The target was the REP element-mobilizing transposase RayT from Bacillaceae, possibly a single domain of it: MGRKRREWIPHAYHHIYARGNNRQNIFCDSIDMMEVFRLLTMIHNESSISICAYCIMTNHYHLLLKSEETSISKVMGIFNKRYTDYFNQKYHHVGHVFQQRFNSSPILSPQDLLQVSKYIHRNPISTKKPMVDRMEDYPYCSYQFYKKDRTPLYPFMNMLELPTSFILQSEKTIQHYCKYVEEVPESIQY

The starting design was a helical minibinder of 86 residues: MSIRELFEALAELFGKIARRQSAHNFFSAFMRFLSYVGADPLFDKEEVRRRVRELFRRNAGASEEEWERAVKALIGEFLEKVERSQ

Backbone model:
Amino acid sequence: MGRKRREWIPHAYHHIYARGNNRQNIFCDSIDMMEVFRLLTMIHNESSISICAYCIMTNHYHLLLKSEETSISKVMGIFNKRYTDYFNQKYHHVGHVFQQRFNSSPILSPQDLLQVSKYIHRNPISTKKPMVDRMEDYPYCSYQFYKKDRTPLYPFMNMLELPTSFILQSEKTIQHYCKYVEEVPESIQY
Amino acid sequence: MSIRELFEALAELFGKIARRQSAHNFFSAFMRFLSYVGADPLFDKEEVRRRVRELFRRNAGASEEEWERAVKALIGEFLEKVERSQ
Repeated sequence: MGRKRREWIPHAYHHIYARGNNRQNIFCDSIDMMEVFRLLTMIHNESSISICAYCIMTNHYHLLLKSEETSISKVMGIFNKRYTDYFNQKYHHVGHVFQQRFNSSPILSPQDLLQVSKYIHRNPISTKKPMVDRMEDYPYCSYQFYKKDRTPLYPFMNMLELPTSFILQSEKTIQHYCKYVEEVPESIQY
Repeated sequence: MSIRELFEALAELFGKIARRQSAHNFFSAFMRFLSYVGADPLFDKEEVRRRVRELFRRNAGASEEEWERAVKALIGEFLEKVERSQ
């Protein structure tokens, strides 16, 4: 199989996203959501991945993920296989859960990291039927940890990266980053 | 912003949230900052890692004010190293 390999830049965050096959819901209840976080924690413990933003919707997910020691393809291959096995067993499903391959794009500038993080964090309120009224209220999105000034639940969450990127552009704080996220976004297609 | 202003802003940010982060996350974000400002060649990566681990060990359970003071002191030492190289 001679398909192109996804670009992997070990020192950079990558925007990773994938969707369920035929637009089906693949994270159907809170237990499914917790399995995602369990798998990400397991991978973190084995490969020291770092995530600065995530959002897990019912039919797709977005991550901003850095992996310095293990390729993005290997990390996401493990995640994909393990979640598929879990889903198929739980729901008596046969075949692929995710659309054939995840998407991965390296993020090389502080400006782009902030822009993608804003898109990810706004996802729960940007659908046709918003999941919540306020983005910090969606439990399967990392924004709650930034907004509520709380210790993140997961060891893979690096809370320093996004505000550091904001400092590199200006003299701004986590509070200003939260205001930036809450502003109406500029037109960006992903 | 000057390099001094960037380090001072970083010290304030890290001081406020370091107690809720791991030594690894602090180190990783700091090294990325150094790379962006072009200062990473001035630092021995393993020595920085050791200093950050010591910071976290010494300040486990410390108050927010104690964390802020300790972080500012460490990042201030790193800033002095950068300024001496100019």

The site centered on a largely nonpolar helical stretch of the target, made up of Leu160, Pro163, Thr164, Ile167 and Leu168. The binder's first helix lay against it through Leu6, Ala9, Leu10, Leu13, Phe14 and Ile17, and its second through Ala29, Phe33 and Tyr36. Polar contacts surrounded this patch. Binder Arg20 and Arg32 formed salt bridges with target Asp149 and Glu161, respectively, while binder Gln21 and Asn25 hydrogen-bonded to the backbone of the target loop from Met157 to Met159.

All structures and outcomes here were computed, and none was checked by experiment. Each mutant was built on the best design so far, the incumbent, and compared with it.

The swap p.Ala29Arg was strongly disfavored by the calculation. Ala29, on the binder's second helix, had rested against target Leu160, whereas the arginine could not be placed with any certainty. A long, charged side chain probably had no room where a methyl group had met a nonpolar surface. The starting design remained the incumbent.

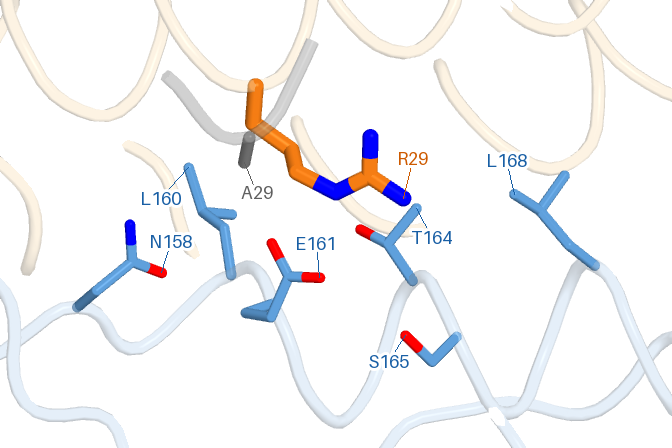
The p.Ala29Arg swap, with the old side chain in gray, the new one in orange, and target residues including Leu160, Glu161 and Thr164 in blue. Throughout, dashed lines are the polar contacts of just the one model drawn; the discussion ignores those that don't recur across predictions.

Mutant p.Leu6Lys was a far better predicted binder and became the incumbent. Leu6, early in the first helix, had packed against target Ile167; the lysine only grazed that residue and Leu168. Farther along, binder Ala18 gained target Leu160, and binder Ile17 lost target Met159 and Ile174. Lysine may suit a partly exposed position at the edge of the patch, but these contacts did not explain so large a gain.

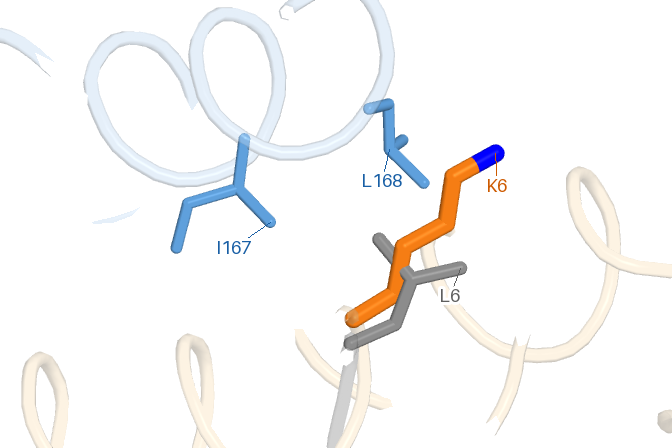
The p.Leu6Lys swap beside target Ile167 and Leu168.

The p.Ala18Leu swap was predicted to weaken binding greatly and was dropped. At this position near the end of the first helix, both alanine and leucine touched target Leu160. The larger side chain thus found no new partner, and it may have crowded a spot that alanine already filled.

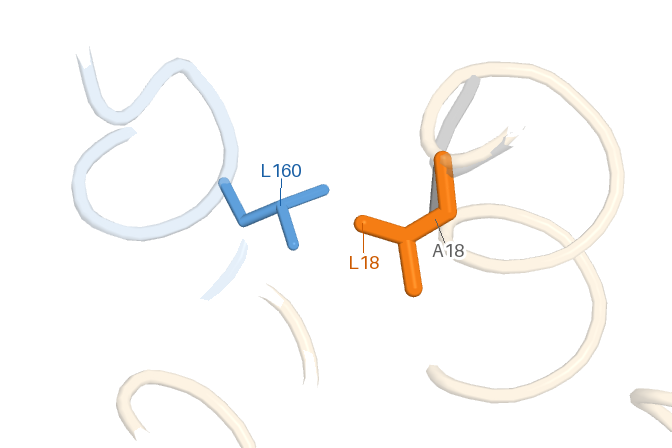
The p.Ala18Leu swap with target Leu160.

The calculation favored p.Ser35Trp + p.Tyr36Met, and both swaps were carried forward. Ser35 on the second helix had made no lasting contact with the target, while tryptophan reached target His11 and Ala12. Methionine kept the tyrosine's partners, target Pro110 and Leu168. Elsewhere, binder Lys6 and Ile17 picked up target Leu168 and Pro163, respectively, and binder Ser28 added a backbone hydrogen bond to target Lys66. Covering a further loop with the broad indole ring was a plausible source of the gain, although neither swap was tested alone.

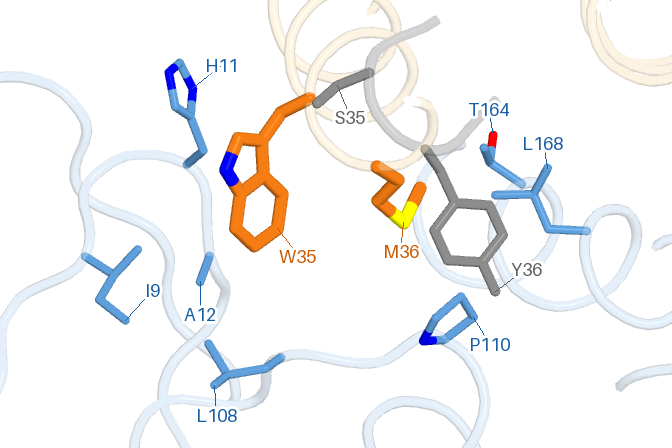
The p.Ser35Trp + p.Tyr36Met swaps among target residues including His11, Ala12, Pro110 and Leu168.

With p.Asn25Gln + p.Trp35Arg, predicted binding was essentially unchanged, and the incumbent stayed. Asn25, near the start of the second helix, had hydrogen-bonded to target Met157 and Asn158. The longer glutamine kept Asn158 and bonded to target Ser50 and the backbone of Ile49, Pro155 and Phe156. Arginine at binder position 35 held target His11 but lost Ala12. The swaps may have offset each other, or the added hydrogen bonds may have been worth little, since polar groups must give up water to form them.

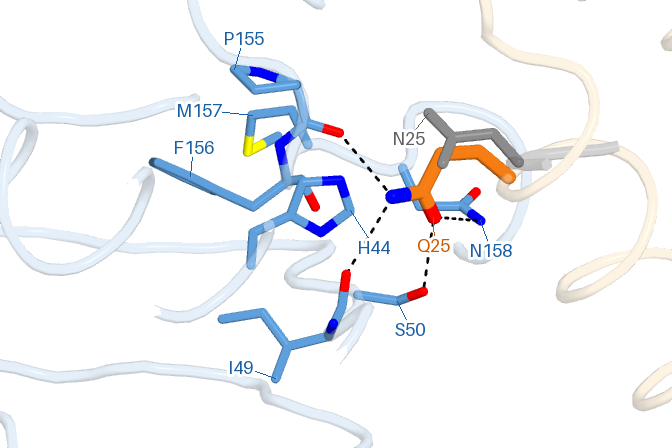
The p.Asn25Gln swap with target residues including Ile49, Ser50, Pro155, Phe156, Met157 and Asn158.

Mutant p.Lys45Glu came out about level with the incumbent and was not kept. Lys45, on the third helix, had only skimmed target Glu69, and the glutamate made similarly faint contact with target His11. Binder Ser28 gained a hydrogen bond to target Glu68. Tolerance of a full charge reversal suggested that position 45 contributed little.

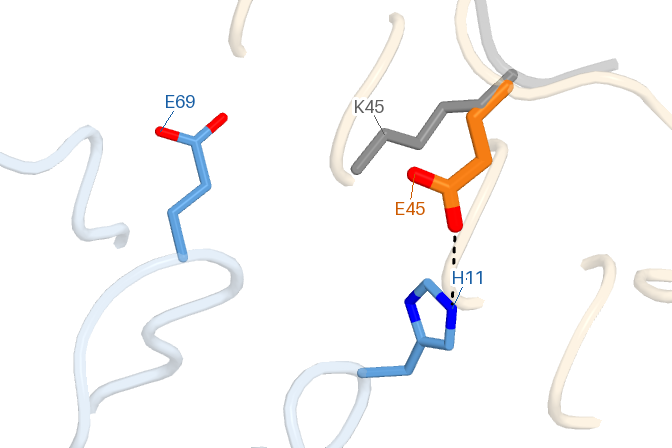
The p.Lys45Glu swap with target His11 and Glu69.

The pair p.Leu13Phe + p.Ile17Leu was neither favored nor disfavored, so the incumbent stood. On the first helix, phenylalanine retained Leu13's contacts with target Pro163 and Ile167 and exchanged Thr164 for Leu160. Binder Ile17 had sat against target Leu160 and Pro163, but leucine there merely brushed Leu160. The larger ring may have made up for looser packing one helical turn away, or both swaps may simply have been tolerated.

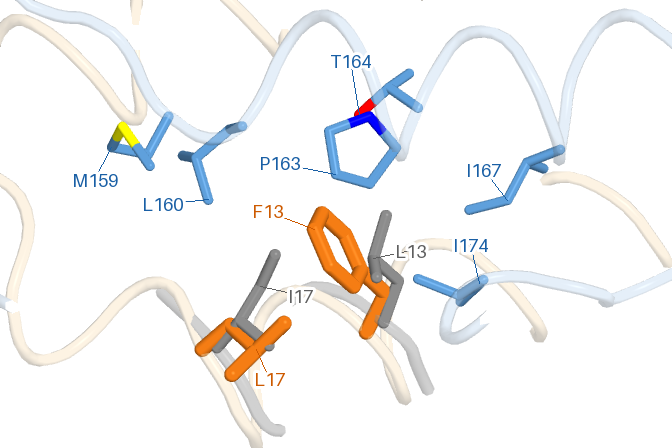
The p.Leu13Phe + p.Ile17Leu swaps facing target residues including Leu160, Pro163, Thr164 and Ile167.

Combining p.Lys6Ile + p.Trp35Pro gave a much poorer predicted binder, which was set aside. Isoleucine touched target Leu168 as the lysine had, while proline gave up the tryptophan's hold on target His11 and Ala12. Contacts shifted along the first helix too, with binder Leu10 losing target Thr164 and binder Ala18 losing target Leu160. Proline lacks the amide hydrogen needed for helical hydrogen bonding and may have distorted the second helix. However, position 6 had also returned to a nonpolar residue, so the loss could not be assigned to proline alone.

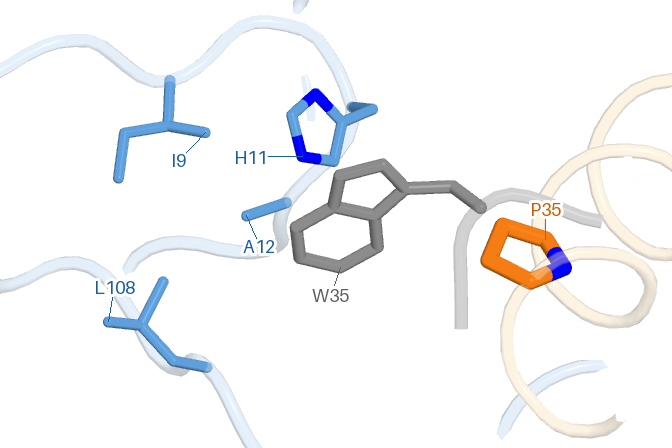
The p.Trp35Pro swap near target Ile9, His11, Ala12 and Leu108.

The swaps p.Met36Phe + p.Asp40Leu were predicted to strengthen binding, and this mutant took over as incumbent. Phenylalanine kept target Pro110 and Leu168 and extended to Leu108 and Ser109. In the loop after the binder's second helix, Asp40 had scarcely reached target His11, whereas leucine settled against it. Binder Trp35 also gained target Ile9, binder His24 met target Ser48, and binder Lys6 moved from target Leu168 to Ile167. Broader nonpolar coverage of the target's loops probably helped, though the share of each swap was unresolved.

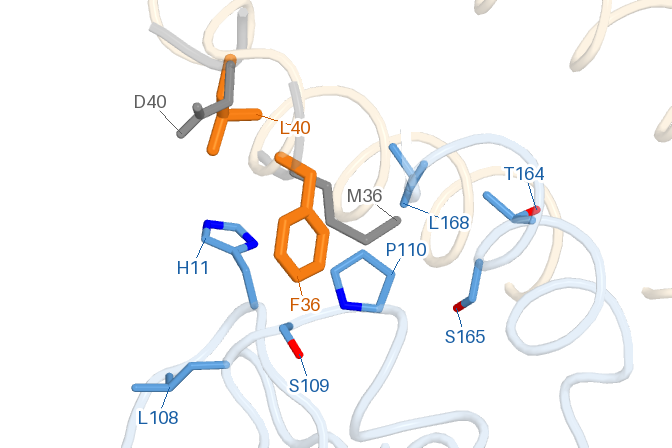
The p.Met36Phe + p.Asp40Leu swaps with target residues including His11, Leu108, Ser109, Pro110 and Leu168.

The calculation heavily disfavored p.Phe14Glu, leaving the incumbent in place. Glutamate on the first helix still lay against target Leu160, as phenylalanine had, but binder Ala18 lost that partner and binder Ile17 lost target Pro163. New contacts, such as binder Phe26 with target Leu160, did not compensate. The likely cost was burying a carboxylate against a leucine, which offers it neither a countercharge nor a side-chain hydrogen bond.

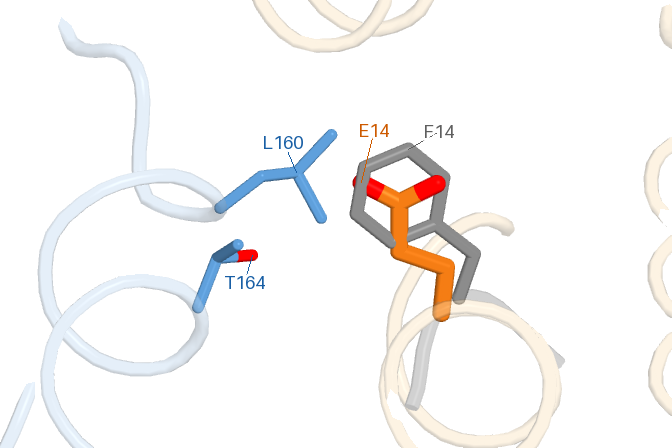
The p.Phe14Glu swap next to target Leu160 and Thr164.

Mutant p.Leu13Val was a poorer predicted binder and was discarded. From the middle of the first helix, leucine had spanned target Pro163, Thr164 and Ile167, while valine reached only Ile167. Valine was probably too short to fill this space, and its lower preference for helices may have added to the cost.

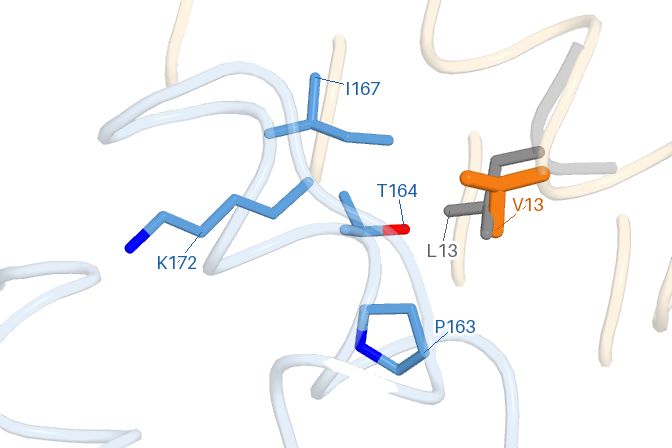
The p.Leu13Val swap with target Pro163, Thr164, Ile167 and Lys172.

The p.Val37Arg swap made no appreciable difference to the prediction and was not adopted. Valine, late in the second helix, had been in marginal contact with target Leu168, and arginine leaned on it more fully. At this rim position the arginine could presumably lay its aliphatic stem on the target and leave its charge in water.

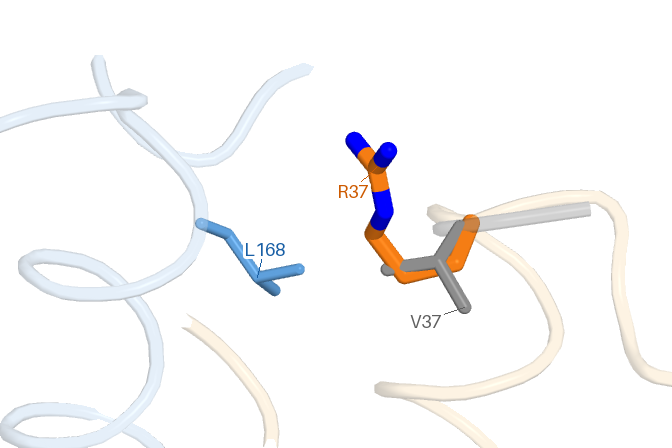
The p.Val37Arg swap beside target Leu168.

Predicted binding held about steady with p.Ile17Val, and the incumbent was retained. Shorter by a methyl group, valine lost the isoleucine's packing against target Pro163 and hardly met Leu160. That packing therefore seemed dispensable, in contrast to the reach of binder Leu13 on the same helix.

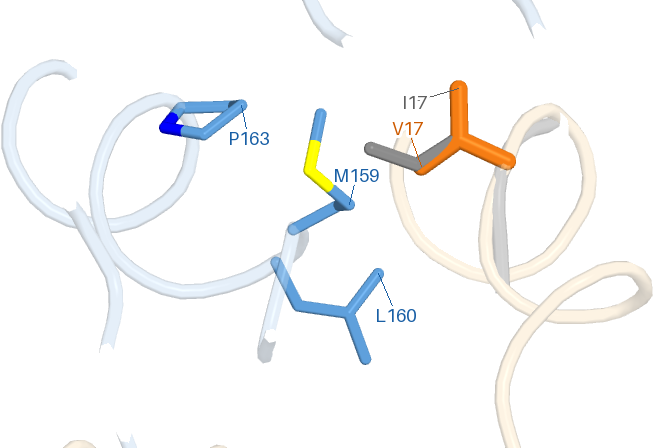
The p.Ile17Val swap with target Met159, Leu160 and Pro163.

Mutant p.Phe36Leu + p.Glu46Lys roughly matched the incumbent in the calculation and did not replace it. Leucine preserved the contacts with target Pro110 and Leu168 but gave up Leu108 and Ser109, while binder Trp35 traded target Ile9 for Leu108. Position 46, on the binder's third helix, had no consistent target partner with either charge. Unless that swap masked a loss, an aromatic ring was not essential at position 36.

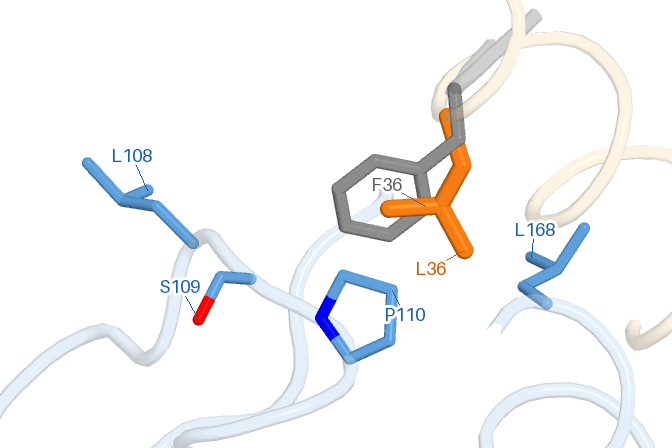
The p.Phe36Leu swap among target Leu108, Ser109, Pro110 and Leu168.

Together, p.Phe14Leu + p.Phe33Leu were predicted to weaken binding sharply, and neither was kept. Leu14 on the first helix still touched target Leu160, while Leu33 on the second retained target Leu168 but lost Thr164. The two rings probably filled the center of the interface, and perhaps the binder's own core, more completely than leucines could. Which swap mattered more remained unknown.

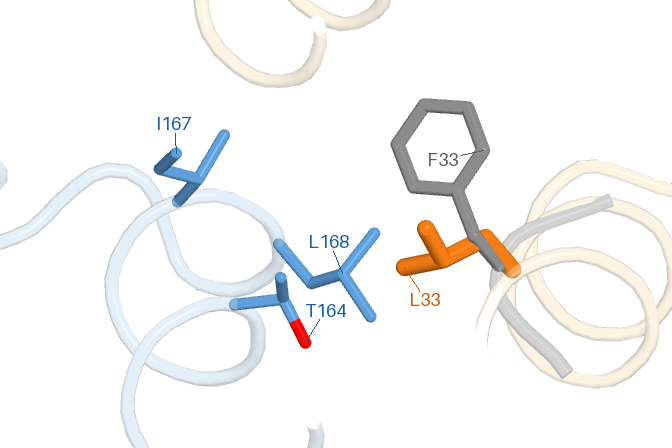
The p.Phe33Leu swap with target Thr164, Ile167 and Leu168.

The best design overall carried p.Leu6Lys + p.Ser35Trp + p.Tyr36Phe + p.Asp40Leu. It was a far better predicted binder than the start, with a confidently modelled interface and this sequence: MSIREKFEALAELFGKIARRQSAHNFFSAFMRFLWFVGALPLFDKEEVRRRVRELFRRNAGASEEEWERAVKALIGEFLEKVERSQ

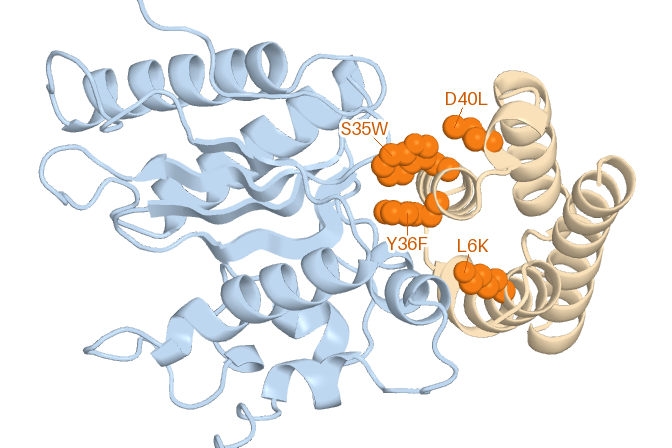
The whole final complex, with the target in pale blue, the binder in pale orange, and side chains that differ from the start as orange spheres.

The predictions favored a binder that fitted closely over the target's nonpolar stretch from Leu160 to Leu168. On the binder, that meant small alanines at 18 and 29, phenylalanines at 14 and 33, and a nonpolar residue with at least leucine's reach at 13. Binder Arg20, Gln21, Asn25, Ser28 and Arg32 supplied the surrounding hydrogen bonds and salt bridges, although only Asn25 was varied. At the edges, the calculation preferred lysine to leucine at binder position 6. It also favored mutants bearing Trp35, a sizable nonpolar residue at 36 and Leu40, which together covered the target loops around His11 and Pro110. Binder positions 17, 37, 45 and 46 appeared tolerant of the swaps tried.

The predictions argued against bulk at binder positions 18 and 29, a negative charge at 14, shortening Leu13, and shrinking both central phenylalanines at once. Proline at 35 was probably also one to avoid, though it was only tried alongside another swap.